The binder, a nanobody, covered a surface of Aspergillus thioredoxin made mostly of loops, with an exposed tryptophan beside the redox-active site, an acidic patch and the start of a short helix. All structures and outcomes here came from computational prediction, and none was checked by experiment.

Target sequence: MAYSLPLDITDRFLCVTSKSEFDTLIESSKVVIIFCTAEWCGPCKAMDPLFYEHAAEYKERSDSMKFVKVDTDDVPELAQELGIRSIPAFLVFENGEKVDSAANPAALKQLVDWAAGQLE

Starting nanobody: EVQLQASGGGLVQAGGSLRLSCAASGRSVSSLTTAWFRQAPGKEREFVTAISSYRGRTSYTDSVKGRFTISRDNAKNTVYLEMNSLKPEDTAVYYCATREYRYNPANNTYEIYTYWGQGTQVTVSS

Computed backbone of the complex, before any changes:
């Protein structure tokens, strides 16, 4: 269940701290995968290693495919606008539009694989 | 059930100050994330500021940084918005809202519930 993270993997994604930051990101990137979380959320933290692993896998495509975290407690205006009803949750934006979501590890992998396919 | 009562609005001249209050009942504000939004006539409702339940971290929209301060008084179960150096552009109905997380053991998630107060009018004259 537990495993150690590669030290360099934690530098490969952004934590969004405002709605304006988020809006800029989805407008400038073809694909954005969003991990909806909170600092105190144990189940969310349990998903961190898997999320980081996917981000690391696609770091060479980081100009067009971004992996980001949104703390729904710290950025409540964005969480409301995105319609986030529970955490952990994962959202995919393509070309500025929400196109998919997932809430478990297996669905996350499928969602990431599909999103990467959109990059050609 | 969480109920919110926003108050403290009024008419003030530019450069003046007001303090808004968001009094909560049903749950402690120390366990809720509380935010202020505002809506000017003919405009969309916009985020102003928030104070998180965890550690009480604060955030502000750019146009109010340095002028507005959000705070929480657990003894009075109330969140305050201190508004200083008010401008005509700050004229709006101000709403407070809270966000509650409830653990769901069936799927090991936290479900999110949002509650809104009635608005309080702030009018800033030149």
């Amino acid at each position: 269940m537990a495993y150690s993270l590669p030290l360099d993997i934690t530098d490969r994604f952004l934590c969004v701290t405002s709605k304006s930051e988020f809006d800029t990101l989805i407008e400038s990137s073809k694909v954005v995968i969003i991990f909806c979380t909170a600092e105190w959320c144990g189940p969310c933290k349990a998903m961190d290693p898997l999320f980081y692993e996917h981000a690391a896998e696609y770091k060479e495509r980081s100009d067009s495919m971004k992996f980001v975290k949104v703390d729904t407690d710290d950025v409540p205006e964005l969480a409301q606008e995105l319609g986030i009803r529970s955490i952990p949750a994962f959202l995919v934006f393509e070309n500025g539009e929400k196109v998919d979501s997932a809430a478990n590890p297996a669905a996350l992998k499928q969602l990431v694989d599909w999103a990467a396919g959109q990059l050609e | 059930e969480v109920q919110l009562q926003a108050s403290g609005g009024g008419l003030v001249q530019a450069g003046g100050s007001l303090r808004l209050s968001c009094a909560a009942s049903g749950r402690s504000v120390s366990s809720l994330t509380t935010a202020w939004f505002r809506q000017a006539p003919g405009k969309e409702r916009e985020f102003v500021t928030a104070i998180s339940s965890y550690r009480g971290r604060t955030s502000y929209t750019d146009s109010v940084k340095g002028r507005f301060t959000i705070s929480r008084d657990n003894a009075k179960n109330t969140v305050y918005l201190e508004m200083n150096s008010l401008k005509p552009e700050d004229t709006a109905v101000y709403y407070c809202a809270t966000r509650e997380y409830r653990y769901n053991p069936a799927n090991n998630t936290y479900e999110i519930y949002t509650y809104w107060g009635q608005g309080t009018q702030v009018t800033v004259s030149s």

Numbering runs sequentially along each chain, without an antibody scheme. Every replacement was made in the binder, and each variant was compared with its parent, the best design up to that point.

## Variant 1: T109I and I112W

In CDR3, T109 grazed target S86, I87 and P88, while I112 lay against I84, R85 and S86. The pair was predicted to be harmless but no improvement, and the parent stayed. I109 packed on target I87 and P88, and W112 added I87 while keeping a backbone hydrogen bond to R85. Binder Y101 lost contacts with target T72 and I87, perhaps offsetting the gains.

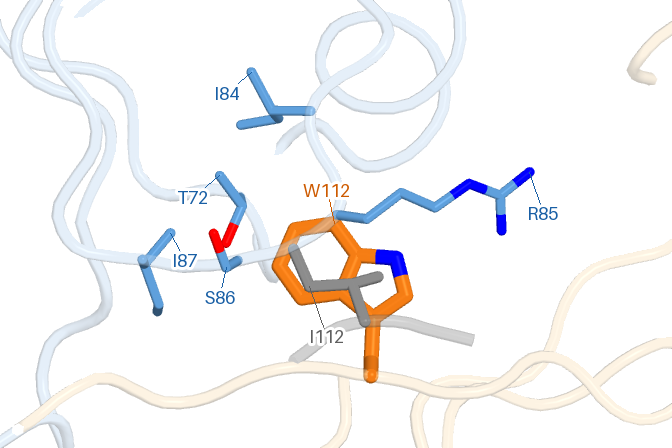
I112W with target T72 and I84 to I87; close-ups show the old side chain in gray, the new in orange and target residues in blue. The close-ups each come from a single predicted structure, whose polar contacts are dashed; some don't hold up in repeat predictions, and the text doesn't count them.

## Variant 2: Y103Q and I112Y

Y103, in CDR3, only brushed target P43, whereas I112 rested on the I84 to S86 stretch. This variant was predicted to bind far worse and was dropped. Q103 made no lasting contact, and Y112 kept only the backbone bond to target R85. Lost packing at 112 may have contributed, although the replacements were not separated.

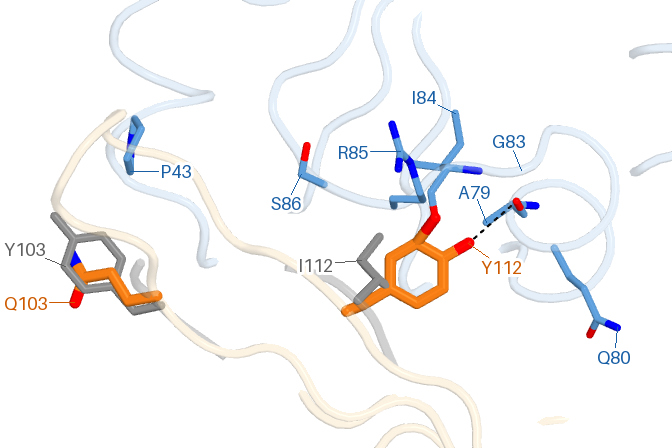
I112Y and Y103Q with target P43, A79, Q80 and G83 to S86.

## Variant 3: S53N and Y103K

S53, in CDR2, hydrogen-bonded to target D73, and Y103 skimmed P43. By the model, binding was about as likely as before, so the parent remained. N53 only grazed target W40 and D73, and K103 had no stable contact, suggesting that neither original side chain was essential.

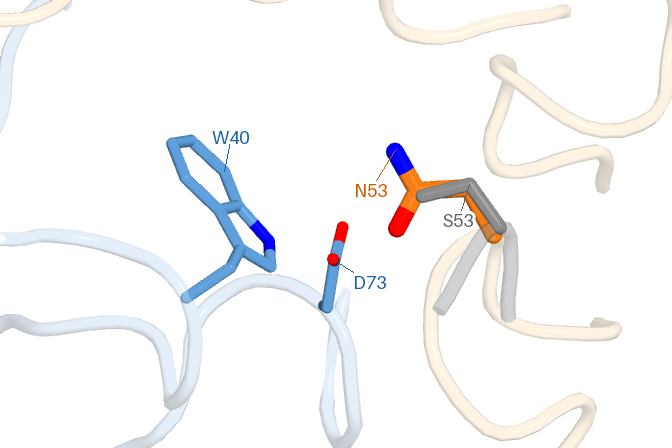
S53N with target W40 and D73.

## Variant 4: R57S

R57, in CDR2, formed salt bridges with target E39 and D74. The replacement was predicted to be neutral and was not kept. S57 hydrogen-bonded to D74, which may have sufficed because exposed salt bridges often contribute little in water.

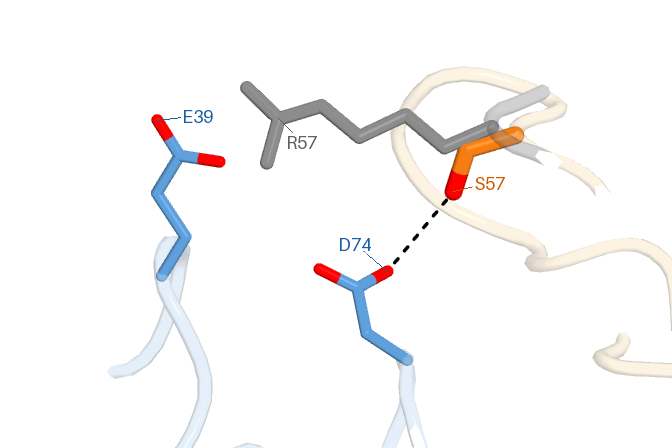
R57S with target E39 and D74.

## Variant 5: R99K

R99, at the base of CDR3, leaned on target P76. The lysine variant was predicted to bind better and became the parent. K99 kept that contact and added a hydrogen bond to target Q80, while binder S53 gained a backbone bond to D73. With charge unchanged, a better fit against the helix was a plausible cause.

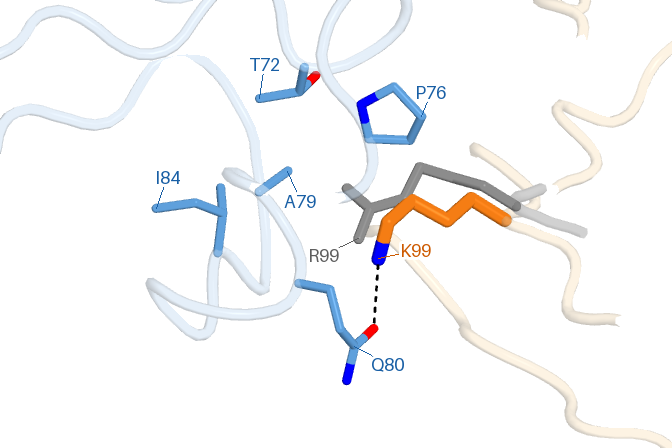
R99K with target T72, P76, A79, Q80 and I84.

## Variant 6: Y54G

Y54, in CDR2, packed against target E39 and W40 and made a backbone hydrogen bond to D73. Glycine was predicted to be harmful and was rejected. G54 held no persistent contact, and binder S53 lost its backbone bond to D73. Removing the ring probably uncovered the tryptophan and loosened the loop.

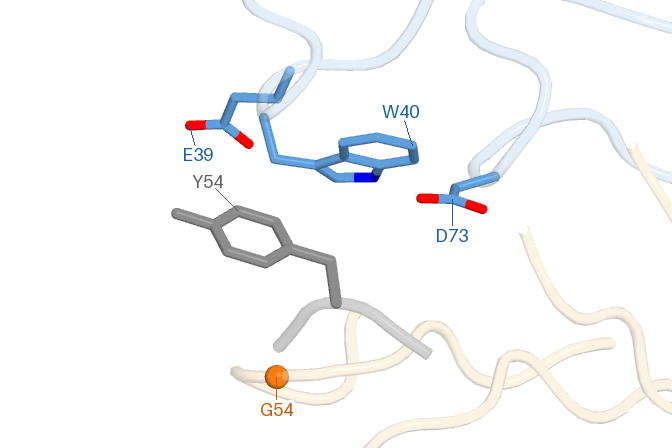
Y54G with target E39, W40 and D73.

## Variant 7: S52K

The small CDR2 residue S52 sat against target D73. The resulting variant was less likely to bind, by the model, and was set aside. K52 formed a salt bridge with target D74, but binder T33 and A50 came off P76, and S53 lost its backbone bond to D73. The long side chain may have disturbed a close fit.

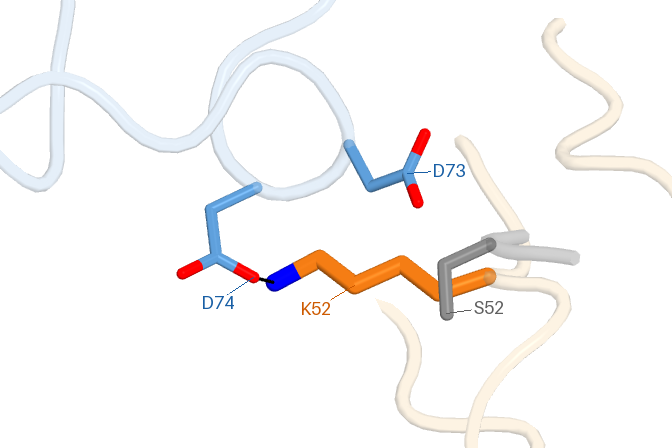
S52K with target D73 and D74.

## Variant 8: K99Y and T109R

K99 contacted target P76 and Q80, and T109 now rested on P88. Together the replacements were predicted to be helpful, and both were carried forward. Y99 preserved the P76 packing and Q80 hydrogen bond, while R109 hydrogen-bonded to target S86 and the backbone of P88 and A103. Arginine's reach and hydrogen-bond donors suit exposed backbone carbonyls, but neither replacement could be credited alone.

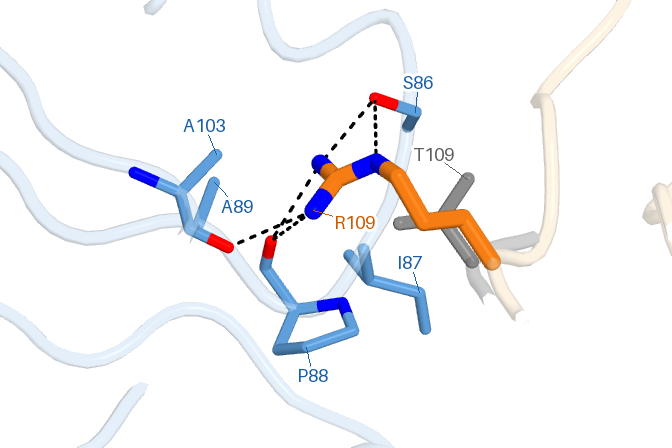
T109R with target S86 to A89 and A103.

## Variant 9: Y54E and R57N

Y54 covered target E39 and W40, and R57 paired with E39 and D74. Predicted binding was worse, and the parent stood. E54 still touched W40 but lost the backbone bond to D73, and N57 scarcely reached D74. Since serine had been tolerated at 57, the likelier cause was trading a ring for a negative charge beside the acidic patch.

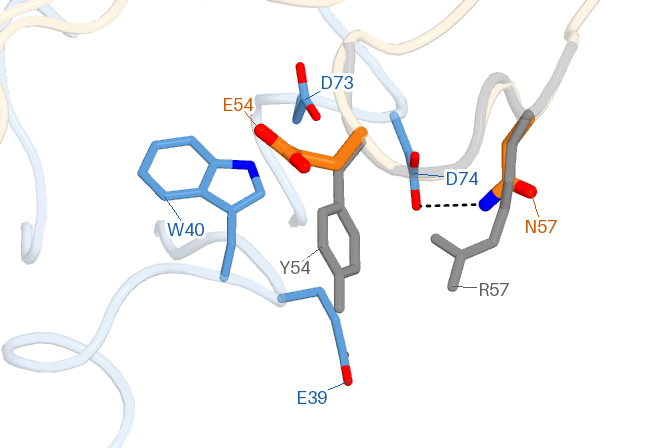
Y54E and R57N with target E39, W40, D73 and D74.

## Variant 10: Y110T and I112M

In CDR3, Y110 lay across target W40, C41 and P43, and I112 against I84 and R85. The model made this variant far less likely to bind, and it was discarded. Their backbone bonds to target I87 and R85 survived, but T110 lost C41 and P43, M112 shifted to A79, and binder Y101 lost hydrogen bonds to T72 and D73. Backbone pairing apparently could not replace side-chain fit, though either replacement might have been responsible.

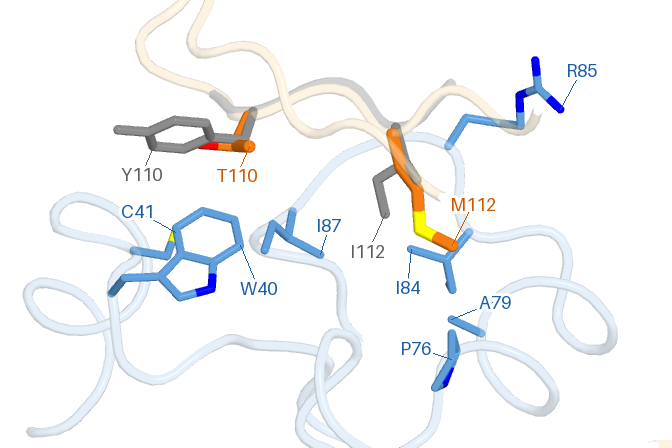
Y110T and I112M with target W40, C41, P76, A79, I84, R85 and I87.

## Variant 11: Y101M

Y101, in CDR3, packed among target W40, T72, D73 and I87 and hydrogen-bonded to T72 and D73. With methionine the design was predicted to bind worse, so tyrosine stayed. M101 touched only W40 and T72, without hydrogen bonds. This partly polar site probably needed both the ring and its hydroxyl.

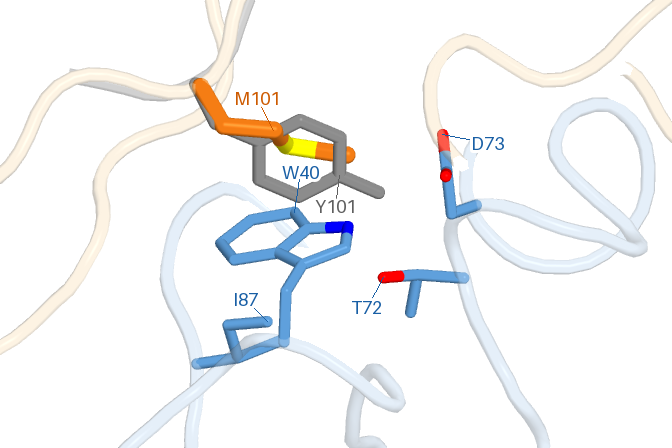
Y101M with target W40, T72, D73 and I87.

## Variant 12: Y54P

Y54 again started in contact with target E39, W40 and D73. Proline was predicted to be harmful and was not adopted. P54 made no steady contact, binder S52 and S53 lost contacts with D73, and R57 lost its bridge to E39. Lacking an aromatic ring and a backbone NH, proline probably unsettled the whole loop.

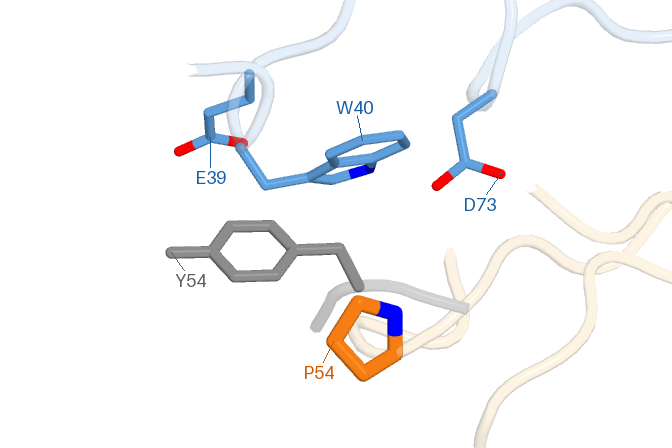
Y54P with target E39, W40 and D73.

## Variant 13: R57T and N108R

R57 bridged target E39 and D74, while N108, in CDR3, packed on P43. The parent was retained, as the variant was predicted to bind worse. T57 merely rested against D74, and R108 hardly touched P43. Given the tolerance of R57S, lost salt bridges alone seemed an insufficient explanation; threonine's branched shape or the weaker P43 contact may have mattered.

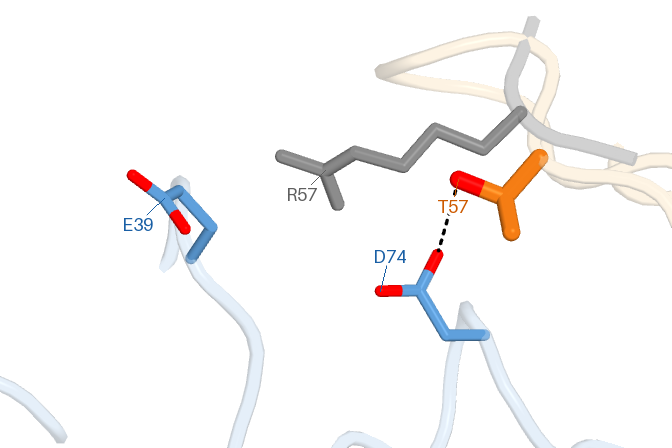
R57T with target E39 and D74.

## Variant 14: Y99H and R109V

Y99 engaged target P76 and Q80, and R109 bonded to S86, P88 and A103. Predicted binding was essentially unchanged, leaving the parent in place. H99 kept only P76, V109 packed on target S86 and I87, and binder W116 gained contact with Q80. New packing may have compensated for the lost hydrogen bonds.

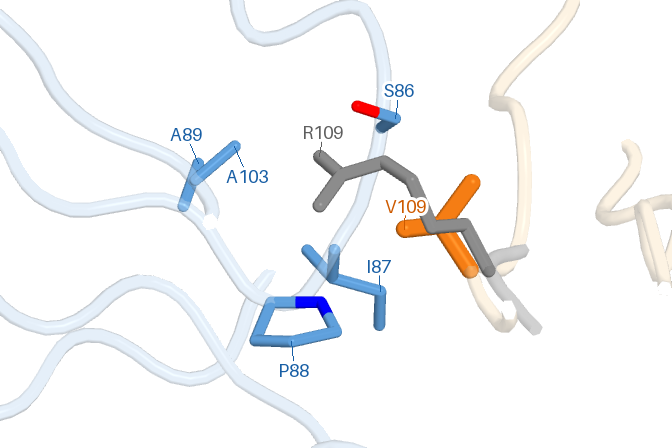
R109V with target S86 to A89 and A103.

## Variant 15: S53K

S53 hydrogen-bonded to target D73. Lysine made the design more likely to bind, by the model, and was kept. K53 packed on target W40 and bonded to D73 through its backbone. Its long aliphatic stem probably suited the indole ring, and its charge may have complemented the acidic patch, although it formed no salt bridge.

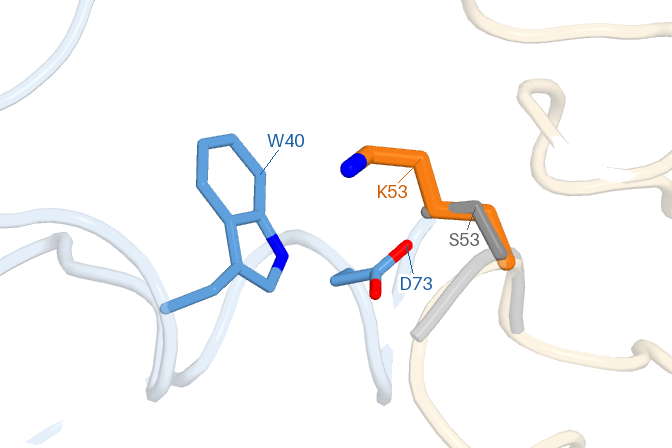
S53K with target W40 and D73.

## The final design and the target's preferences

Variant 15 was the best overall, differing from the start by S53K, R99Y and T109R. It was predicted to bind far better than the starting nanobody, with a confidently modelled interface.

Final nanobody: EVQLQASGGGLVQAGGSLRLSCAASGRSVSSLTTAWFRQAPGKEREFVTAISKYRGRTSYTDSVKGRFTISRDNAKNTVYLEMNSLKPEDTAVYYCATYEYRYNPANNRYEIYTYWGQGTQVTVSS

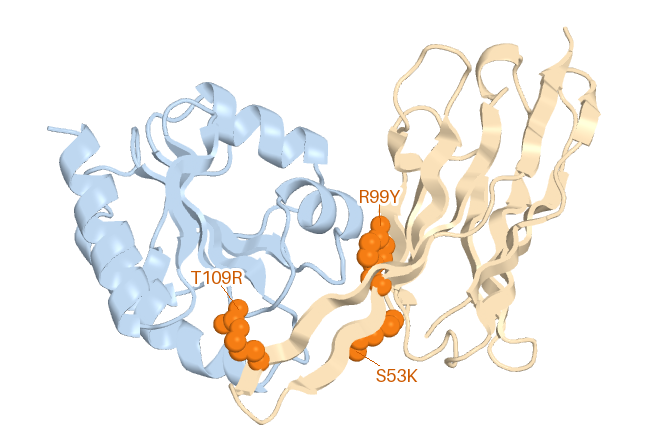
The final complex, with the target in pale blue, the binder in pale orange and side chains that differ from the start as orange spheres.

The predictions favored binder tyrosines around target W40: Y54 beside E39, Y101 bonding to T72 and D73, and, on evidence from a paired replacement, Y110 over C41 and P43. Near the acidic patch they favored a small residue at binder position 52 and lysine at 53, while 57 tolerated serine in place of arginine.

Binder positions 110 and 112 paired with the backbone of target I87 and R85, and 112 appeared to need a hydrophobic side chain that stayed packed on that stretch, such as isoleucine or tryptophan. Positions 99 and 109 were more permissive, accepting tyrosine or histidine against target P76 and either hydrogen bonding or packing along S86 to P88. The changes to avoid, by the model, were removing the tyrosines around W40, putting glycine, proline or probably an acid at 54, and crowding position 52 with a long side chain, even one that gained a salt bridge.